User: The target is a bacterial protein of the DUF1108 family, possibly just one domain of it, and the binder is a nanobody.

Target sequence: MYYKTDDVCQKIINVDGFDFRLRVKKRAYSVEIVVLDHEGNSIDGILVSDENDLYTALDILKQSIYEWIGY

Starting nanobody: QVQLQESGGGLVQAGSSLRLACAATGSTSSIYHMGWYRQAPGKQRGMVAIIKRGGSTNYADSVKGRFTISRDNAKNTVYLQMNSLKPEDTATYYCHALSLMRSGGFWEIDYYWGQGTQVTVSS

Co-folded model of the target and the binder:
Amino acid sequence: MYYKTDDVCQKIINVDGFDFRLRVKKRAYSVEIVVLDHEGNSIDGILVSDENDLYTALDILKQSIYEWIGY
Amino acid sequence: QVQLQESGGGLVQAGSSLRLACAATGSTSSIYHMGWYRQAPGKQRGMVAIIKRGGSTNYADSVKGRFTISRDNAKNTVYLQMNSLKPEDTATYYCHALSLMRSGGFWEIDYYWGQGTQVTVSS
């Protein structure tokens, strides 16, 4: 397992009144983005190899959040 | 595996309209968004219009108000209606698709391109 120092970040995001955790973890050749509920359960995740895809990746995870909420 | 086929290009006079179509085949349920890019000789390929799975659209500033992207989900086809064409719109137009593939519990992004269709606008 390849691991770099201080390569995990988390922040709270609010979507439609619900709080979620966004966990960002650097990998050797990609960035892992996972959305978690308030209890720490994974809702969905995406691997991003190109920084130009970061907004698209977040948009995809936002759709997973909407499905989790029940939209 | 997604295949994209463009049609509808041609030679027209300035002020005319054209409608491009892009038919997607293969693993079309994996497509997240589709759209159009264009490239003129000596220039970089640039975004023209994108339509997302949910129907929202995005346009380059240079085509806003003149071009409209739309989708026929039953045919897995996107269209670009190009009105008030200018010589500056002359380019090869490429269909583009962004798809999502599931691997190891994570989504991964893949890209697909058509072969291109020529649009030439004469003054």

Where is the binding site?

Advisor: It spans the target's strand residues Glu32, Val34 and Asp44 to Leu47, the loop residue Arg27, and a helical surface from Asp53 to Gln63. Numbering is sequential along each chain, without an antibody scheme. All structures and effects here are computed rather than measured, with each effect resting on how a structure predictor rates the interface. Every variant is compared with the reference, the best design so far.

User: What happens with L98Q and I109A together, in the nanobody's CDR3?

Advisor: The pair gives a large predicted loss. In the starting design, Leu98 rests against the target's Thr56, and Ile109 sits among its Ile46, Asp53 and Ile60. The variant cannot be placed reliably. Removing so much hydrophobic surface is a plausible cause, but neither mutation can be singled out.

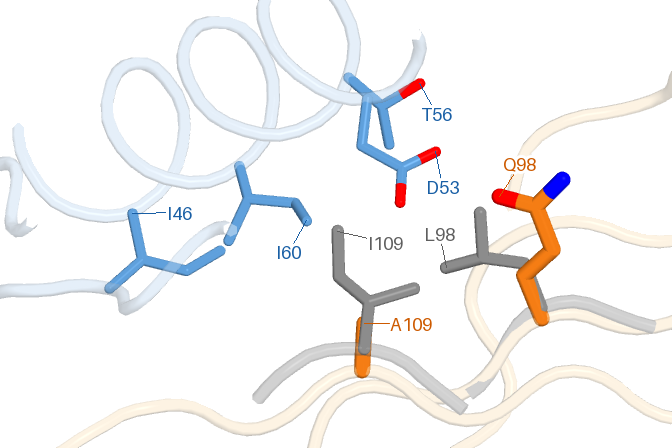
L98Q and I109A laid onto the earlier pose near target Ile46, Asp53, Thr56 and Ile60, with old side chains gray, new ones orange and target residues blue. Only one of the repeated predictions is pictured each time, with dashes for its possible hydrogen bonds; the text goes by what most predictions agree on, which may be fewer bonds.

User: And L98I by itself?

Advisor: It scores below the reference, and its position on the target is uncertain. Isoleucine is as hydrophobic as leucine but branches nearer the backbone, so the fit against the target's Thr56 may depend on shape.

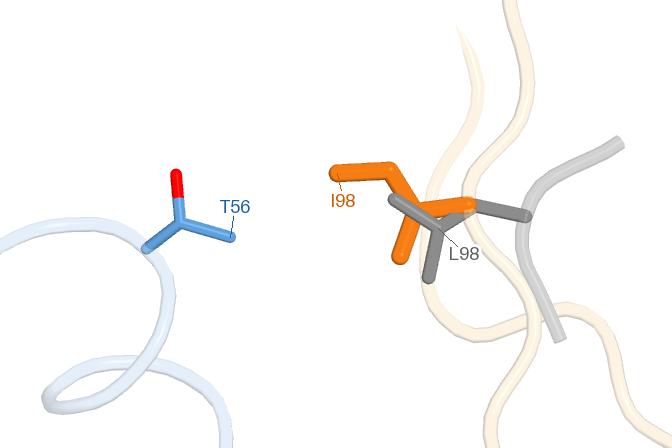
L98I beside target Thr56.

User: What does F106K do, further along CDR3?

Advisor: Predicted binding is greatly reduced. Phe106 lies across the target's strands, touching Glu32, Val34, Gly45, Ile46 and Leu47. Lysine might seem a partner for Glu32, but no dependable pose emerges. A charge probably suits this largely nonpolar patch poorly.

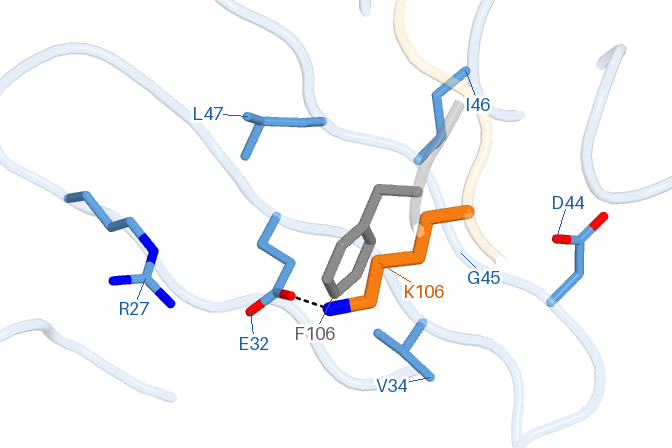
F106K with target Arg27, Glu32, Val34 and Asp44 to Leu47.

User: How about its neighbour, with W107L?

Advisor: That is a predicted gain, and it becomes the reference. Trp107 packs against the target's Ile46, hydrogen bonds to Asp44, and pairs its backbone with those of Gly45 and Leu47. Leucine gives up the Asp44 bond and keeps the rest. It may fit more easily beside the strand, though no new contact at this position explains the gain.

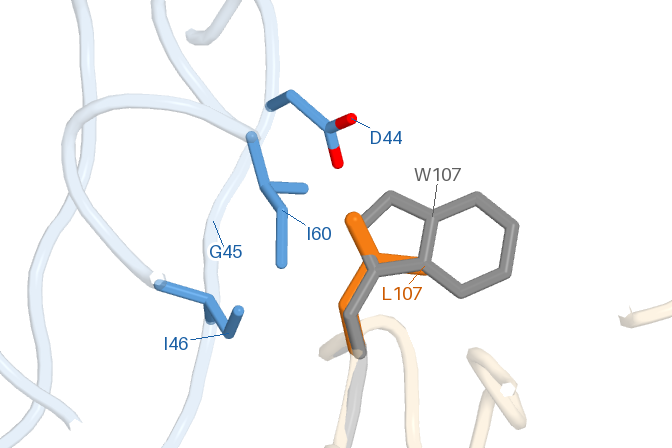
W107L near target Asp44, Gly45, Ile46 and Ile60.

User: What about G105N, also in CDR3?

Advisor: By the model, this variant is less likely to bind. Gly105 only grazes the target's Gly45, and asparagine brushes Asp44 as well without forming a firm interaction. The contacts say little here, but the loop may need glycine's backbone freedom.

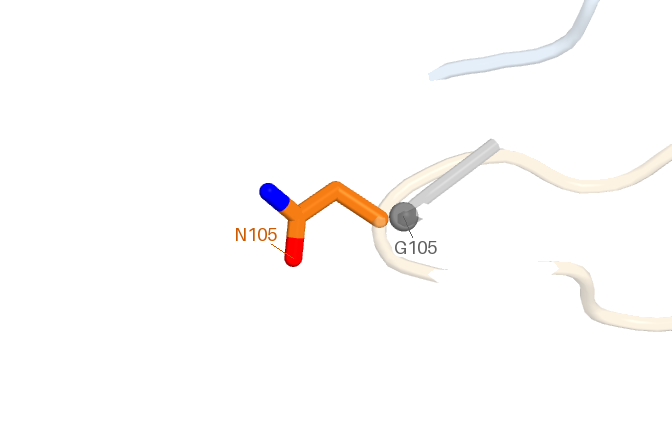
G105N, with no target residue close enough to be drawn.

User: In CDR1, how does Y32Q fare?

Advisor: It scores far below the reference. The nanobody's Tyr32 leans on the target's helical Ile60, and with glutamine the model finds no convincing arrangement. A flexible amide is probably a poor substitute for a broad ring against that hydrophobic side chain.

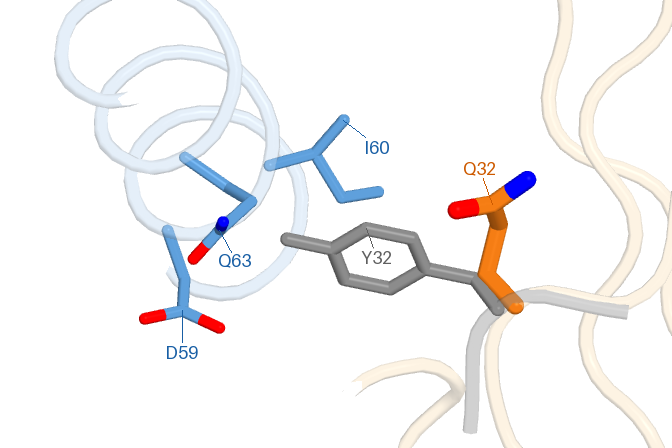
Y32Q near target Asp59, Ile60 and Gln63.

User: What is the effect of I109L?

Advisor: It is predicted to weaken binding. Ile109 bridges the target's strand at Ile46 and its helix at Asp53 and Ile60, while the leucine variant has no trustworthy pose. The two side chains are the same size, which suggests that the position of the branch matters.

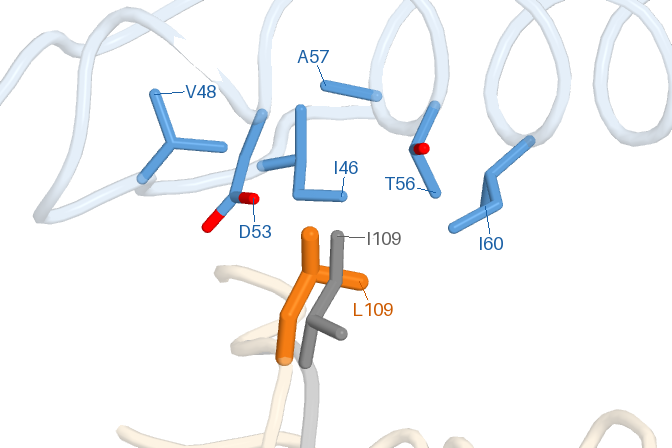
I109L among target Ile46, Val48, Asp53, Thr56, Ala57 and Ile60.

User: And L107V?

Advisor: The result is a large predicted loss. Leu107 covers the target's Ile46 while its backbone bonds to Gly45 and Leu47, and with valine the docking becomes uncertain. The shorter side chain may cover Ile46 less well.

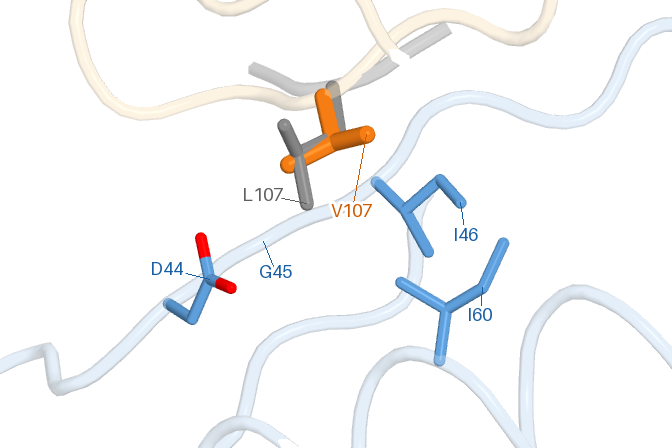
L107V near target Asp44, Gly45, Ile46 and Ile60.

User: What does Y32K give?

Advisor: Predicted binding is sharply reduced. The target's acidic Asp59 is nearby, yet lysine yields no reliable complex. As with glutamine, the likely problem is losing the tyrosine ring against the target's Ile60.

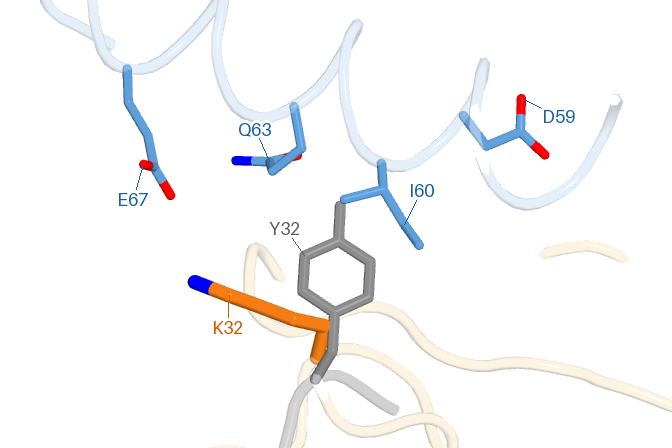
Y32K with target Asp59, Ile60, Gln63 and Glu67.

User: How does I109F compare?

Advisor: It scores below the reference. Phenylalanine keeps isoleucine's contacts with the target's Ile46, Asp53 and Ile60, and also reaches Val48, Thr56 and Ala57. Touching more residues need not mean fitting better, and the ring may crowd the space between strand and helix.

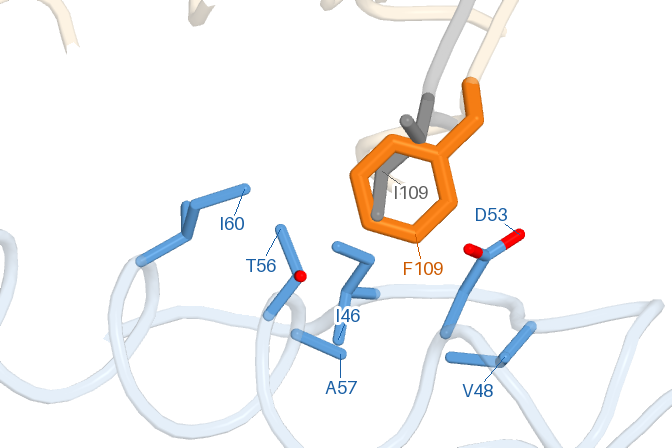
I109F among target Ile46, Val48, Asp53, Thr56, Ala57 and Ile60.

User: What about F106L with D110E, both in CDR3?

Advisor: Together they are predicted to strengthen binding, and both join W107L in the reference. Leu106 retains contact with the target's Glu32 and Gly45 but drops phenylalanine's contacts with Val34, Ile46 and Leu47. Position 110 has no lasting contact with the target as either aspartate or glutamate. These contacts do not explain the gain, and neither mutation can take the credit alone.

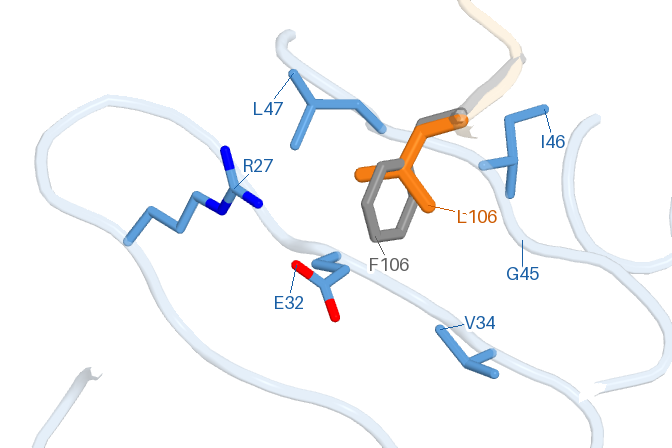
F106L with target Arg27, Glu32, Val34, Gly45, Ile46 and Leu47.

User: What happens with I109V?

Advisor: The model rates it much less likely to bind. Ile109 now touches the target's Ala57 as well as Ile46, Asp53 and Ile60, whereas the valine variant has no well-defined pose. Valine keeps the branch near the backbone but is one carbon shorter, so reach appears to matter along with shape.

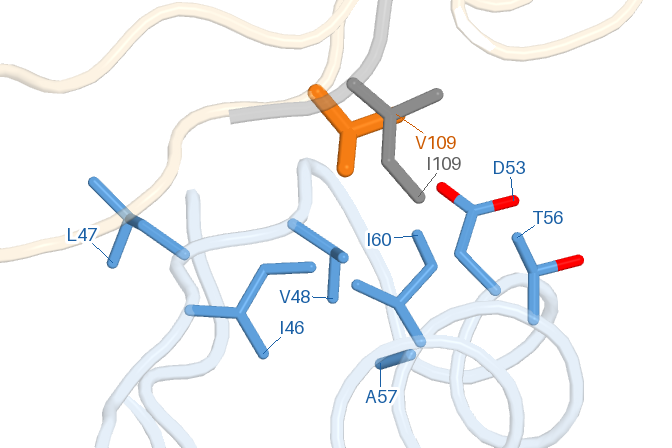
I109V among target Ile46 to Val48, Asp53, Thr56, Ala57 and Ile60.

User: And the CDR3 pair L100F and G105K?

Advisor: Predicted binding is reduced. Phe100 meets the target's Ile60 just as leucine does, and Lys105 only skims Asp44 and Gly45. The nanobody's Tyr32 and Leu98 pick up contacts with the target's Thr56, without rescuing the variant. Losing Gly105 could be costly, as G105N suggests, but the two effects cannot be separated.

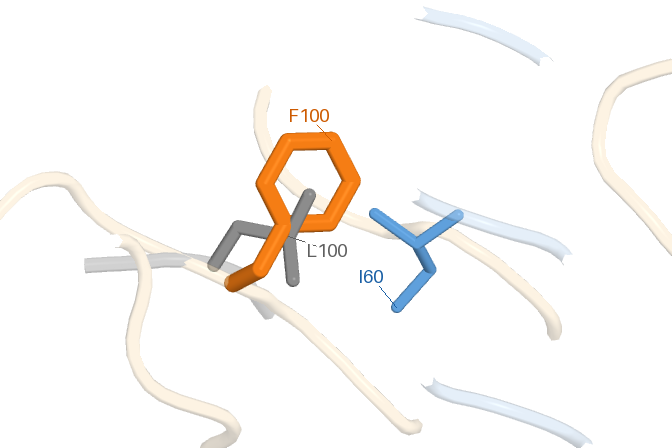
L100F beside target Ile60.

User: What does Y111H do, at the end of CDR3?

Advisor: It scores above the reference and is carried forward. Both tyrosine and histidine hydrogen bond to the target's Asp53 and pack against it. The smaller ring may offer better geometry, or a favorable charge if protonated, but the unchanged contacts cannot settle that.

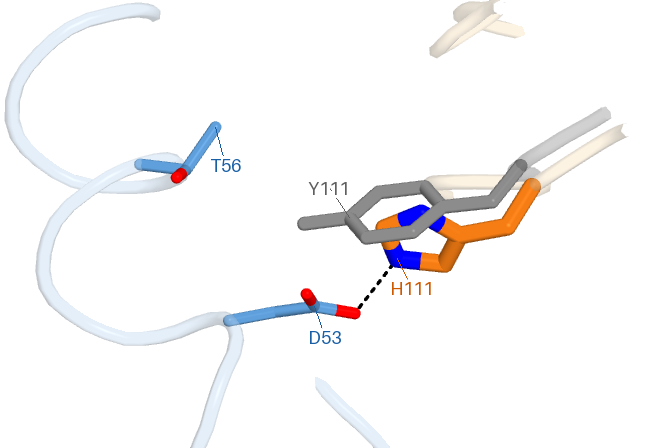
Y111H near target Asp53 and Thr56.

User: How about L100G?

Advisor: It brings a large predicted loss. Leu100 covers the target's Ile60, and glycine makes no stable contact. Elsewhere, the nanobody's Tyr32 loses a hydrogen bond to the target's Asp59, and Ile109 comes off Ile46, although Leu98 gains contact with Thr56. Leu100 therefore seems to help hold its neighbours in place.

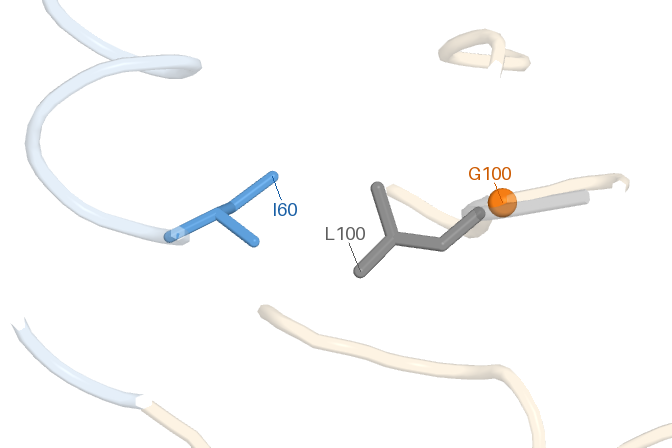
L100G beside target Ile60.

User: What does I109F do in the current reference?

Advisor: Here it is predicted to weaken binding greatly. The ring adds the target's Thr56 to isoleucine's contacts with Ile46, Asp53, Ala57 and Ile60, but the nanobody's His111 no longer packs against Asp53. That would fit a bulky side chain disturbing its surroundings.

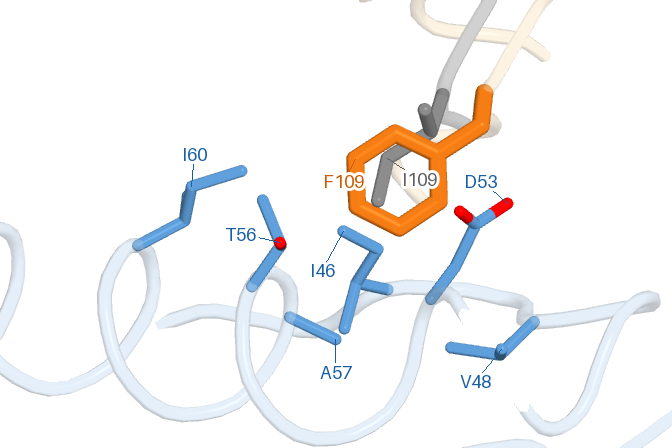
I109F with target Ile46, Val48, Asp53, Thr56, Ala57 and Ile60.

User: And L107V in this background?

Advisor: It scores below the reference, by a smaller margin than before. Valine keeps the backbone bonds to the target's Gly45 and Leu47 and still touches Ile46. The contacts show no clear cause, though leucine's extra length may give closer packing.

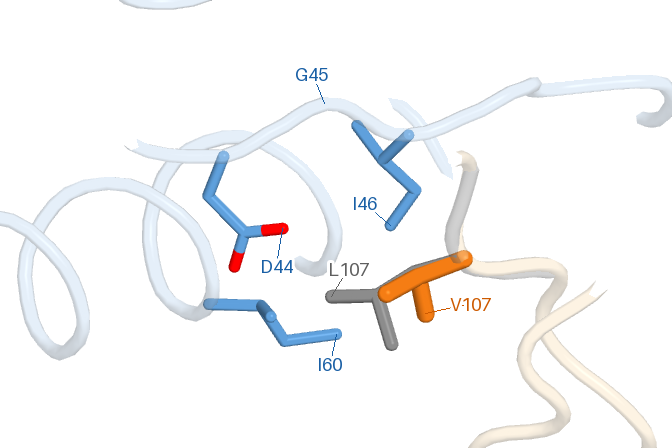
L107V alongside target Asp44, Gly45, Ile46 and Ile60.

User: What about E108M, next to it?

Advisor: Predicted binding is essentially unchanged, so the reference keeps Glu108. Glutamate lies against the target's Leu47, while methionine makes only glancing contact with Ile46 and Leu47. The acidic group seems dispensable, but a more hydrophobic side chain brings no evident benefit.

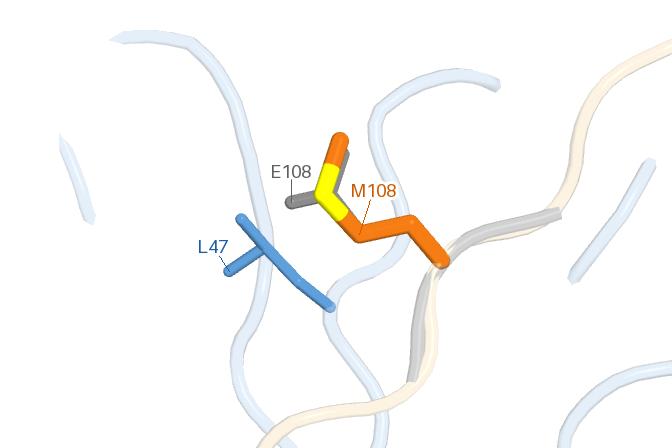
E108M beside target Leu47.

User: Which design comes out best overall?

Advisor: The one carrying F106L, L107 from W107L, D110E and Y111H. It scores far above the starting nanobody, although its predicted interface is only moderately confident.

Final nanobody: QVQLQESGGGLVQAGSSLRLACAATGSTSSIYHMGWYRQAPGKQRGMVAIIKRGGSTNYADSVKGRFTISRDNAKNTVYLQMNSLKPEDTATYYCHALSLMRSGGLLEIEHYWGQGTQVTVSS

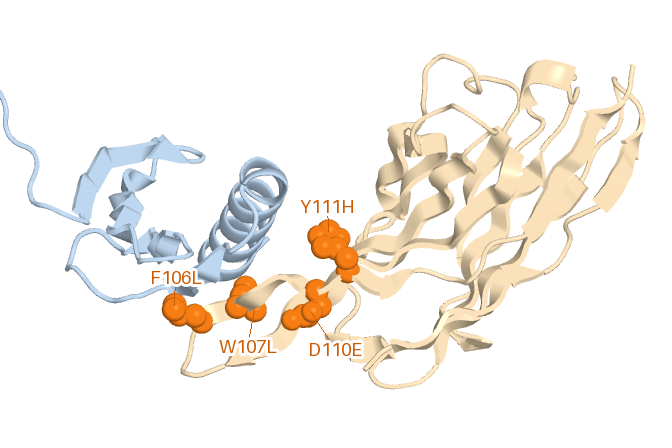
The whole final complex, with the target pale blue, the nanobody pale orange and side chains that differ from the start as orange spheres.

User: So what does this target want from a binder?

Advisor: The predictions favor a CDR3 that pairs its backbone with the target's strand at Gly45 and Leu47 and fits hydrophobic side chains against Ile46 and Ile60. In the nanobody, position 107 does best as leucine. Position 109, between strand and helix, favors isoleucine over leucine, valine and phenylalanine. Tyr32 and Leu100 cover the target's Ile60, and leucine is also preferred at 98. Position 106 accommodates leucine, seen only alongside Glu110, while 108 tolerates glutamate or methionine.

Around that core, the nanobody's polar groups meet the target's acids. His111 is favored over tyrosine at Asp53, and Tyr32 hydrogen bonds to Asp59. Lys52 in CDR2 and Arg102 in CDR3 form salt bridges with Asp59 and Asp44 respectively, though no variant tests them.

The predictions argue against putting lysine at 32 or 106 simply because acids are nearby, replacing Gly105, removing the side chain at 100, or changing the size or branching of Ile109. On this surface, they favor a well-fitted side chain over one that merely touches more.